# Nanobody mutations against an Amnibacterium metalloprotease

The starting design was a 124-residue nanobody set against the strands of a metalloprotease from Amnibacterium, possibly a single domain of that protein.

Target sequence: MSVLRVVVTRSGGFAGLTATTEVDDPDEAERITEAVHRAAGSPAGNRRDDFVYEFTIVTTTETEHVELTGAQVPAEVRARLR

Starting nanobody: QVQLVESVGGLVQPGDSLRLSCAASGPTFGSLSFAWFRQVPGKEREFVSHITRLGFPIYADSVEGRFTISRDSAKRTVYLQMNTLAPEDTAAYYCAASSAKIVRIFRPESYDSWGQGTLVTVSS

Backbone model:
Amino acid sequence: MSVLRVVVTRSGGFAGLTATTEVDDPDEAERITEAVHRAAGSPAGNRRDDFVYEFTIVTTTETEHVELTGAQVPAEVRARLR
Amino acid sequence: QVQLVESVGGLVQPGDSLRLSCAASGPTFGSLSFAWFRQVPGKEREFVSHITRLGFPIYADSVEGRFTISRDSAKRTVYLQMNTLAPEDTAAYYCAASSAKIVRIFRPESYDSWGQGTLVTVSS
Repeated sequence: MSVLRVVVTRSGGFAGLTATTEVDDPDEAERITEAVHRAAGSPAGNRRDDFVYEFTIVTTTETEHVELTGAQVPAEVRARLR
Repeated sequence: QVQLVESVGGLVQPGDSLRLSCAASGPTFGSLSFAWFRQVPGKEREFVSHITRLGFPIYADSVEGRFTISRDSAKRTVYLQMNTLAPEDTAAYYCAASSAKIVRIFRPESYDSWGQGTLVTVSS
């Protein structure tokens, strides 16, 4: 099963605005997916507040939606959303 | 558990538009993602569209460009705008919701609440 792309949506913060970016590079998308799955497996201690991140992970066989809090989000994802 | 009620569907002609609504009762609307599925008798439920908690829409290839999913937090309602309807769109349409943080969007099993369904018939 190969990751084809990842779409990341961030909501919250000042004024409650949303931002979306798409990761189309397969190697980057796969790295992000692995980091997101690891982060989702660690449910404790994510009461920081402010941002909610949604990941739409498109693979050859599935489309998966994962929600993370800002505290759980990998650094490379933050860089993509400026 | 959220309670979901679809609007009345209808009988339309090819090329017509129809808008379905799904009213969600319960205190957790903002924490839910939603989907529409459809089913023809004798077949399994087919994914139509999903809208994430943050409002990002996802569509099945067969409806992309013709259908639009949206949500309205003030009215606690999810909509499916169906344009350019064709006979193959004839089905019972079901609203579904998930409170899960990980959702396999195309899988009915990822959704923990379902409406009773509403019939849309597009004449052939």

Residues are numbered sequentially along each chain, without an antibody scheme. All structures and binding effects are model predictions, and experiments might show otherwise.

The nanobody's CDR3 ran alongside a target strand, with K101, V103 and I105 pairing their backbones with target E67, H65 and T63. Nanobody R104 and R107 formed salt bridges with target E64 and E62. CDR2 lay over neighbouring strands, hydrogen bonding to target E54, while its R53 reached target E67. Each design below was compared with the template, the best design up to that point.

## R107L

R107L weakened predicted binding. The CDR3 arginine had formed a salt bridge with target E62, and the leucine variant could not be placed reliably. Losing a positive charge beside this acidic loop was the likely cost.

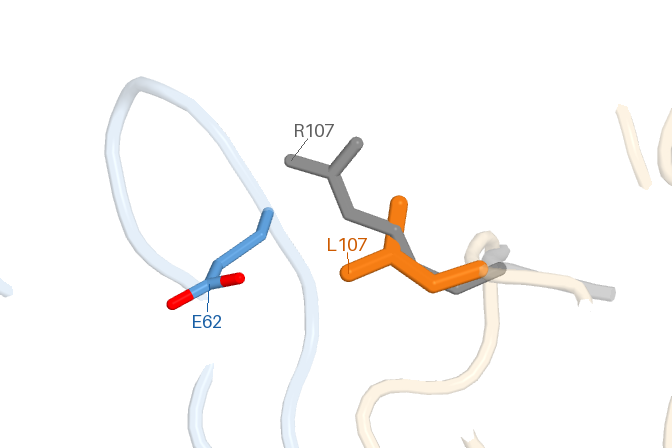
R107L near target E62, with the old side chain in gray, the new one in orange and target residues in blue. Each close-up shows one of several predicted models, with close polar atoms joined by dashes; the text goes by what most predictions agree on, which may be fewer bonds.

## F106E

Predicted binding was stronger with F106E, which entered the template. The CDR3 phenylalanine had only rested against target T63. Glutamate touched target E62 too and hydrogen bonded to T63, including its backbone. These bonds apparently outweighed both the nearby negative charge and lost packing between nanobody I105 and target H65.

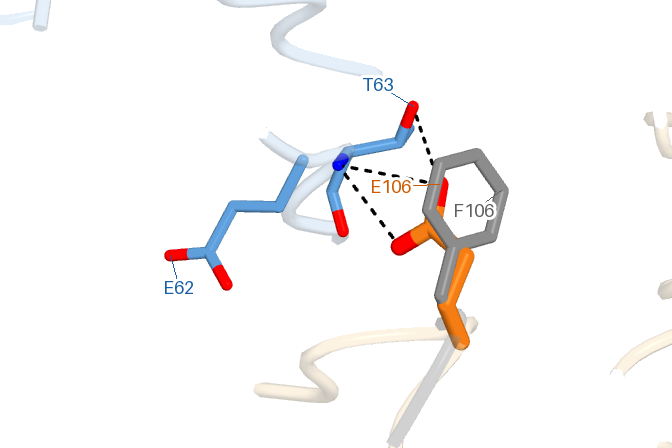
F106E with target E62 and T63.

## I102E

I102E made predicted binding much weaker. Isoleucine in CDR3 had lain against target E64 and V66, whereas the variant had no dependable pose. A carboxylate would probably be repelled by E64 and poorly accommodated against valine.

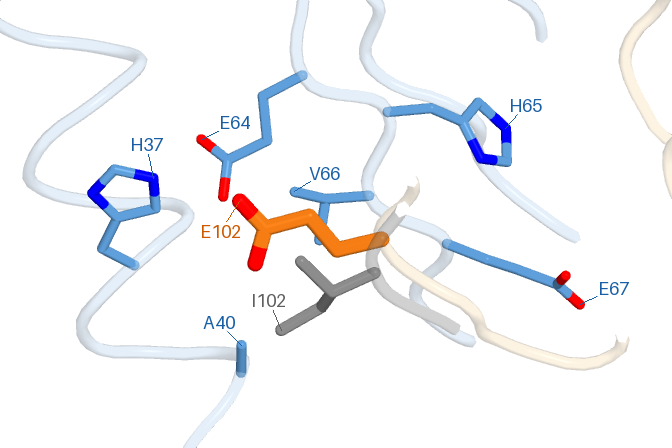
I102E, laid onto the earlier design's pose, with target E64, V66 and surrounding residues.

## G30S+R104G

Together, G30S+R104G gave weaker predicted binding, and the binding mode became uncertain. G30 in CDR1 had made no consistent contact, while R104 bridged to target E62 in this template. Losing that charge and loosening CDR3 is a plausible explanation, although neither mutation was tested alone.

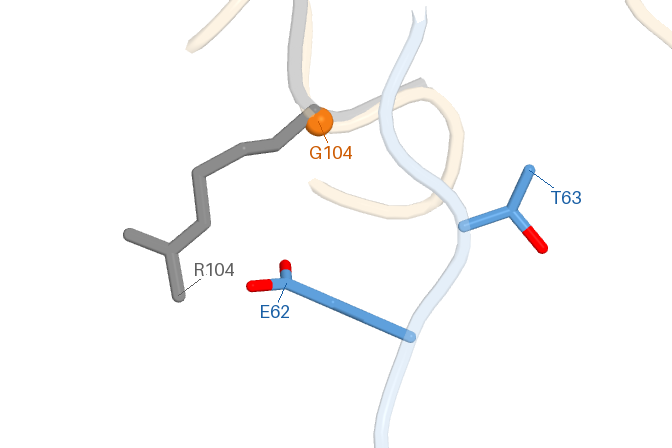
R104G with target E62 and T63.

## T52N

With T52N, predicted binding weakened. The CDR2 threonine had hydrogen bonded to target E54 and packed against it and H65. Asparagine kept only the E54 packing, and nanobody R53 and L54 lost their backbone hydrogen bonds to that glutamate. This suggested a disturbed loop, for which new packing between nanobody R104 and target E62 did not compensate.

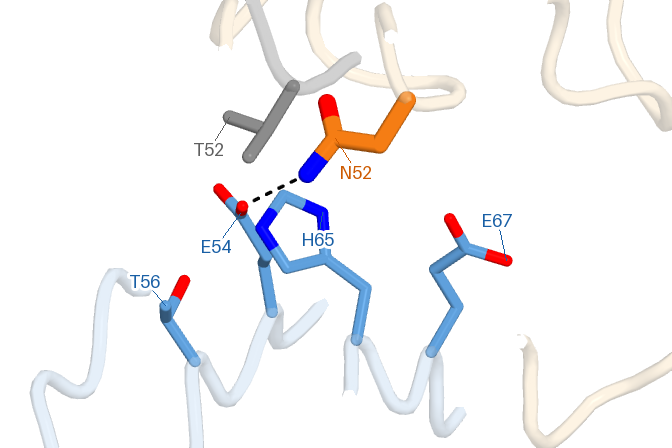
T52N among target E54, T56, H65 and E67.

## F56Y

F56Y strengthened predicted binding and was kept. Both rings at this CDR2 position lay against target V7 and T56, so the contacts did not explain the gain.

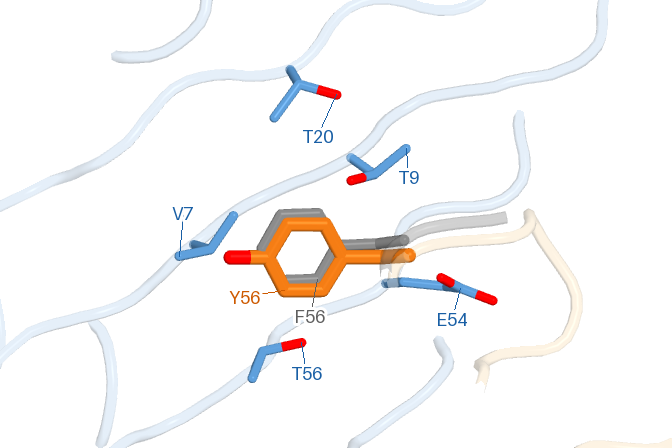
F56Y with target V7, T56 and nearby residues.

## L54N

Predicted binding was far weaker after L54N. The CDR2 leucine had packed against target T9, S11 and E54, with a backbone hydrogen bond to E54. Asparagine preserved all this and added hydrogen bonds to S11 and E54, though nanobody V103 lost its packing on target H65. The new bonds may not have repaid the cost of stripping water from an amide.

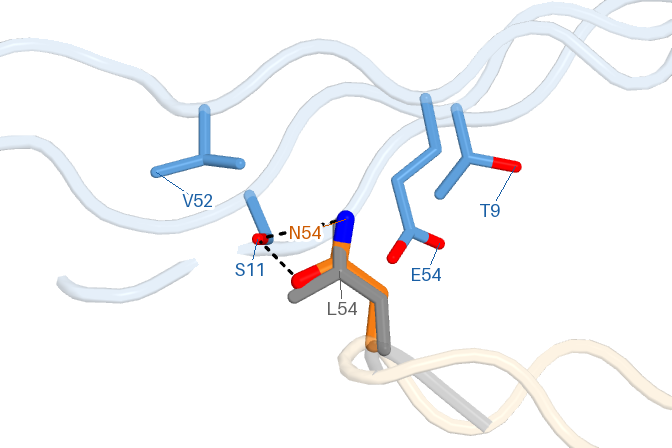
L54N with target T9, S11, V52 and E54.

## I58S

I58S yielded stronger predicted binding and joined the template. Isoleucine in CDR2 had leaned on target T56, which serine scarcely reached, while nanobody H50 gained packing against target H65. The smaller side chain may have let that part of the nanobody settle closer.

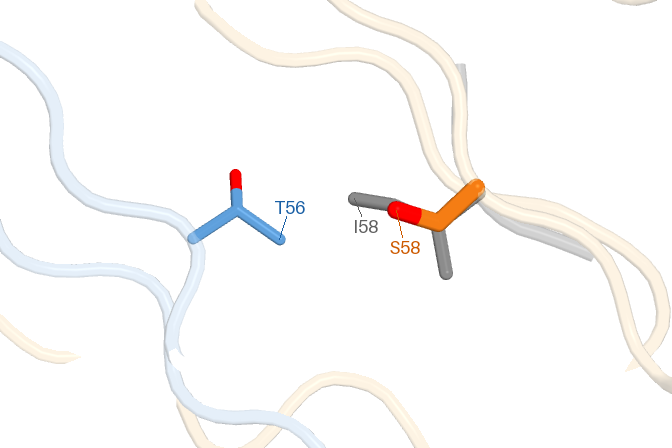
I58S beside target T56.

## L54A+V103I

The pair L54A+V103I made predicted binding stronger, and both were carried forward. Alanine gave up leucine's packing on target T9, R10, S11 and E54 but retained the backbone hydrogen bond to E54. In CDR3, isoleucine paired with and packed against target H65 as valine had. Bulk at nanobody position 54 seemed dispensable, but the contacts revealed no clear source for the gain.

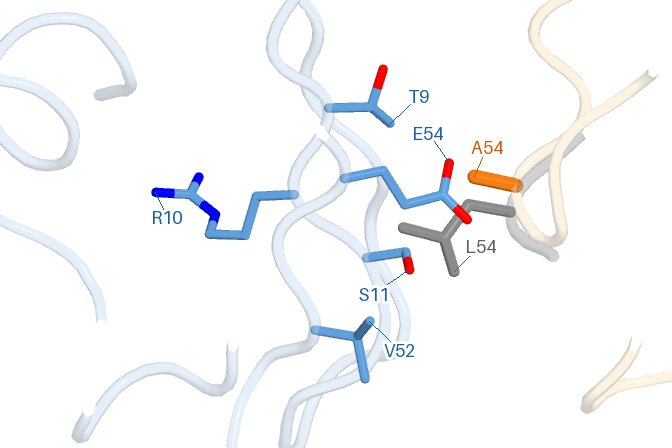
L54A with target T9, R10, S11, V52 and E54.

## I105T

Weaker predicted binding followed I105T. Threonine maintained the CDR3 backbone bond to target T63 but lost isoleucine's packing against it. Strand pairing here probably benefited from a larger nonpolar side chain covering it.

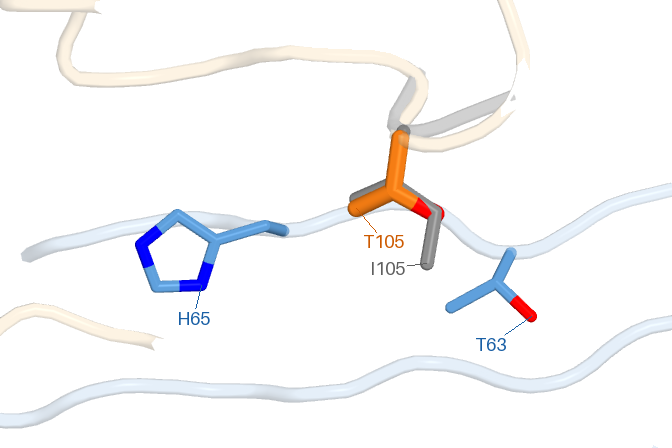
I105T with target T63 and H65.

## S33K+T52E

S33K+T52E strengthened predicted binding and became the template. S33 in CDR1 had lacked a stable contact, whereas lysine lay against target H65 and formed a salt bridge with E67. At nanobody position 52, glutamate exchanged threonine's hydrogen bond to target E54 for bonds to T9 and H65. It still packed against E54 despite their like charges, and nanobody R53 gained packing there too. The lysine may have offset the added negative charge, but their contributions were not separated.

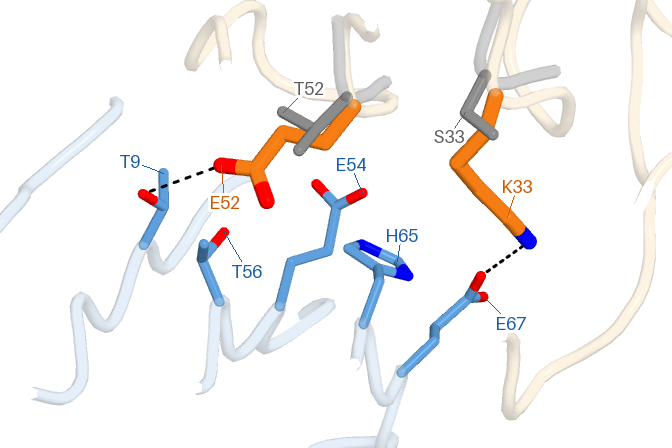
S33K+T52E with target T9, E54, T56, H65 and E67.

## Y56W+I103V

Predicted binding was essentially unchanged by Y56W+I103V, so the template stood. Tryptophan extended tyrosine's contact with target V7 to T20 and E22. Valine kept the backbone bond to target H65 but lost the packing there. The wider footprint brought no net benefit in this combination.

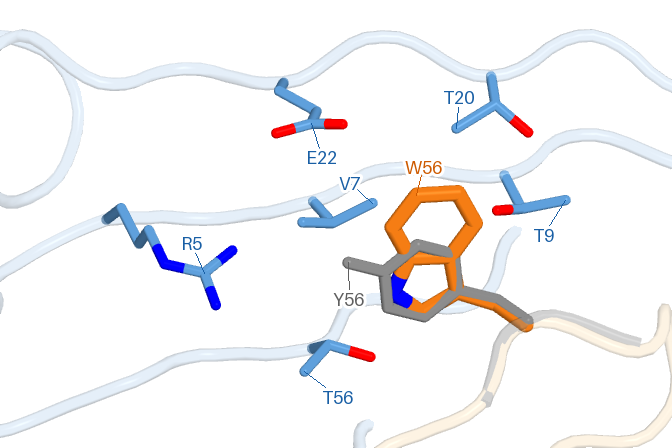
Y56W with target V7, T20, E22 and nearby residues.

## I102L+R104K

I102L+R104K left predicted binding about level and was not adopted. Leucine covered target E64 and V66 as isoleucine had. Lysine, like arginine, packed against target E62 and E64, but the salt bridge moved from E62 to E64. Either glutamate appeared to be an adequate partner.

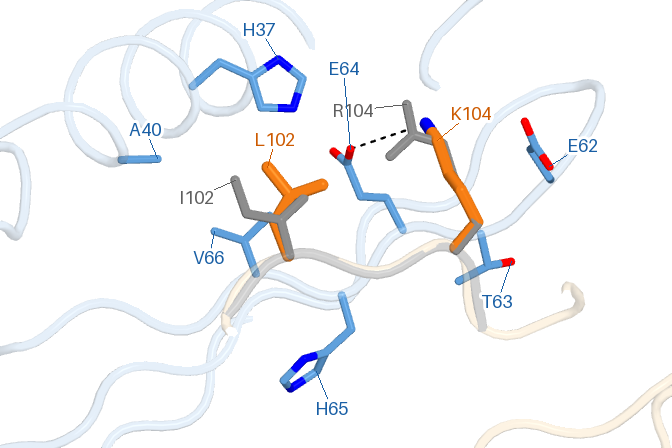
I102L+R104K with target E62, E64, V66 and surrounding residues.

## K33E

K33E sharply weakened predicted binding. Lysine had touched target H65 and bridged to E67, and with glutamate no convincing pose emerged. The reversal probably turned attraction into repulsion in an already acidic region. It pointed to the importance of charge here without showing how much lysine had gained over serine.

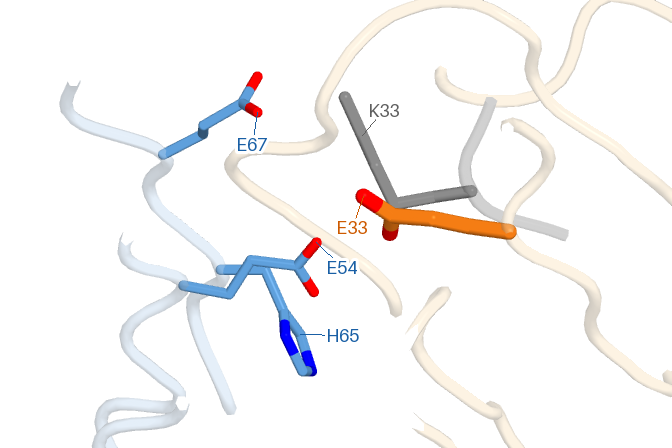
K33E with target E54, H65 and E67.

## I103V

On its own, I103V made little difference to predicted binding, and isoleucine stayed. Both residues paired with and packed against target H65. This hinted that L54A had driven the earlier gain of L54A+V103I, though the template had since changed.

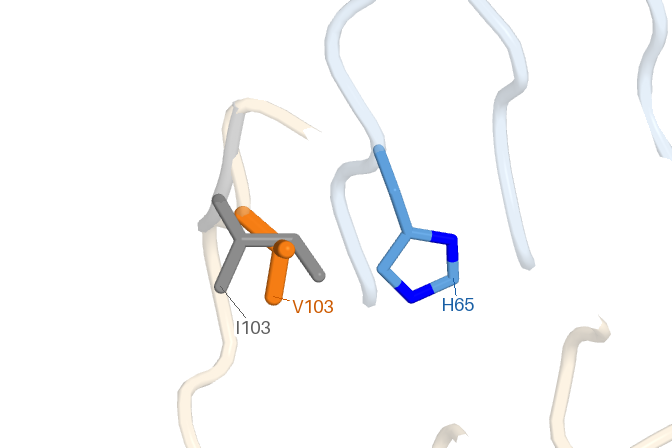
I103V beside target H65.

## K101R

Predicted binding held steady with K101R, which was not retained. Arginine preserved the CDR3 backbone bond and packing with target E67 but lost lysine's salt bridge. Nanobody E52 also traded its hydrogen bond to target T9 for one to T56 and packed against H65. The lost bridge may have mattered little because nanobody K33 and R53 also served E67.

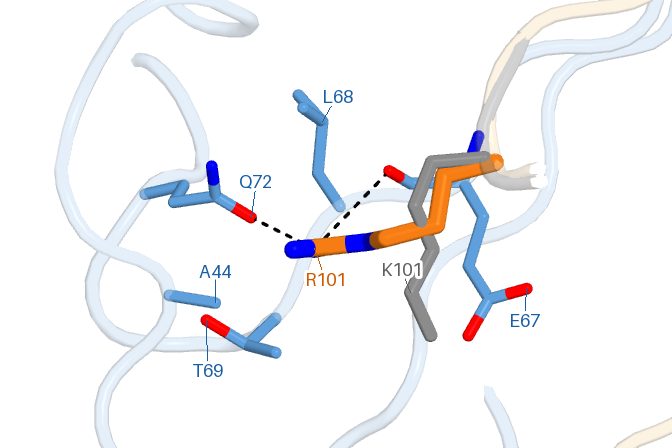
K101R with target E67 and nearby residues.

## I102T

I102T produced about the same predicted binding, leaving the template as it was. Threonine kept isoleucine's contact with target E64 but not V66. Nanobody E52 again switched its bond from target T9 to T56 and gained packing on H65. This tolerance suggested that glutamate's penalty at position 102 had come from its charge more than from lost hydrophobic contact.

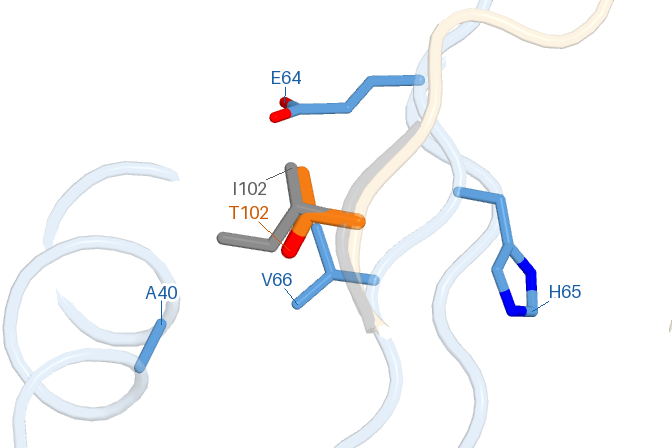
I102T with target A40, E64, H65 and V66.

## The final design

The best design carried S33K+T52E+L54A+F56Y+I58S+V103I+F106E. Its predicted binding was much stronger than that of the starting nanobody, and its interface was modelled with confidence.

Final sequence: QVQLVESVGGLVQPGDSLRLSCAASGPTFGSLKFAWFRQVPGKEREFVSHIERAGYPSYADSVEGRFTISRDSAKRTVYLQMNTLAPEDTAAYYCAASSAKIIRIERPESYDSWGQGTLVTVSS

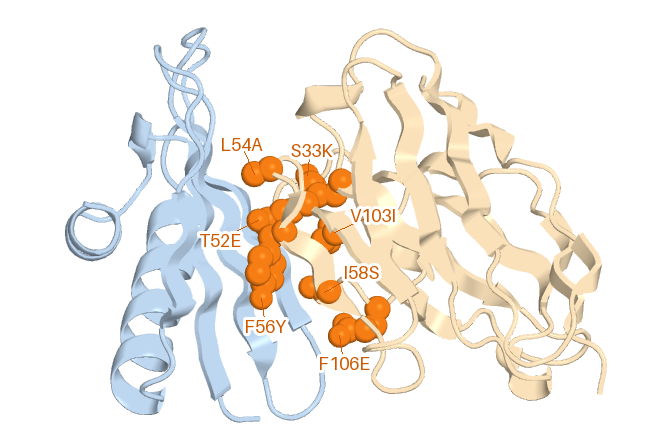
The final complex, with the target in pale blue, the nanobody in pale orange and side chains that differ from the start as orange spheres.

## What the predictions favored

The interface rested on backbone pairing of nanobody positions 101, 103 and 105 with target E67, H65 and T63. The predictions favored isoleucine or valine at 103, isoleucine over threonine at 105, and an uncharged residue at 102. They also favored positive side chains facing the target's glutamates: lysine at 33 near E67, alongside the untested R53, arginine or lysine at 104 near E62 and E64, and arginine at 107 near E62.

In CDR2, the preferred designs kept backbone bonds from 53 and 54 to target E54, with alanine at 54, serine at 58 and tyrosine at 56 over target V7. Glutamate suited places where it could hydrogen bond: 106 against target T63 and, in company with K33, 52 near target T9 and H65.

The predictions argued most strongly against glutamate at nanobody positions 33 or 102 and asparagine at 54. They also disfavored asparagine at 52, leucine at 107 and, with less certainty, glycine at 104.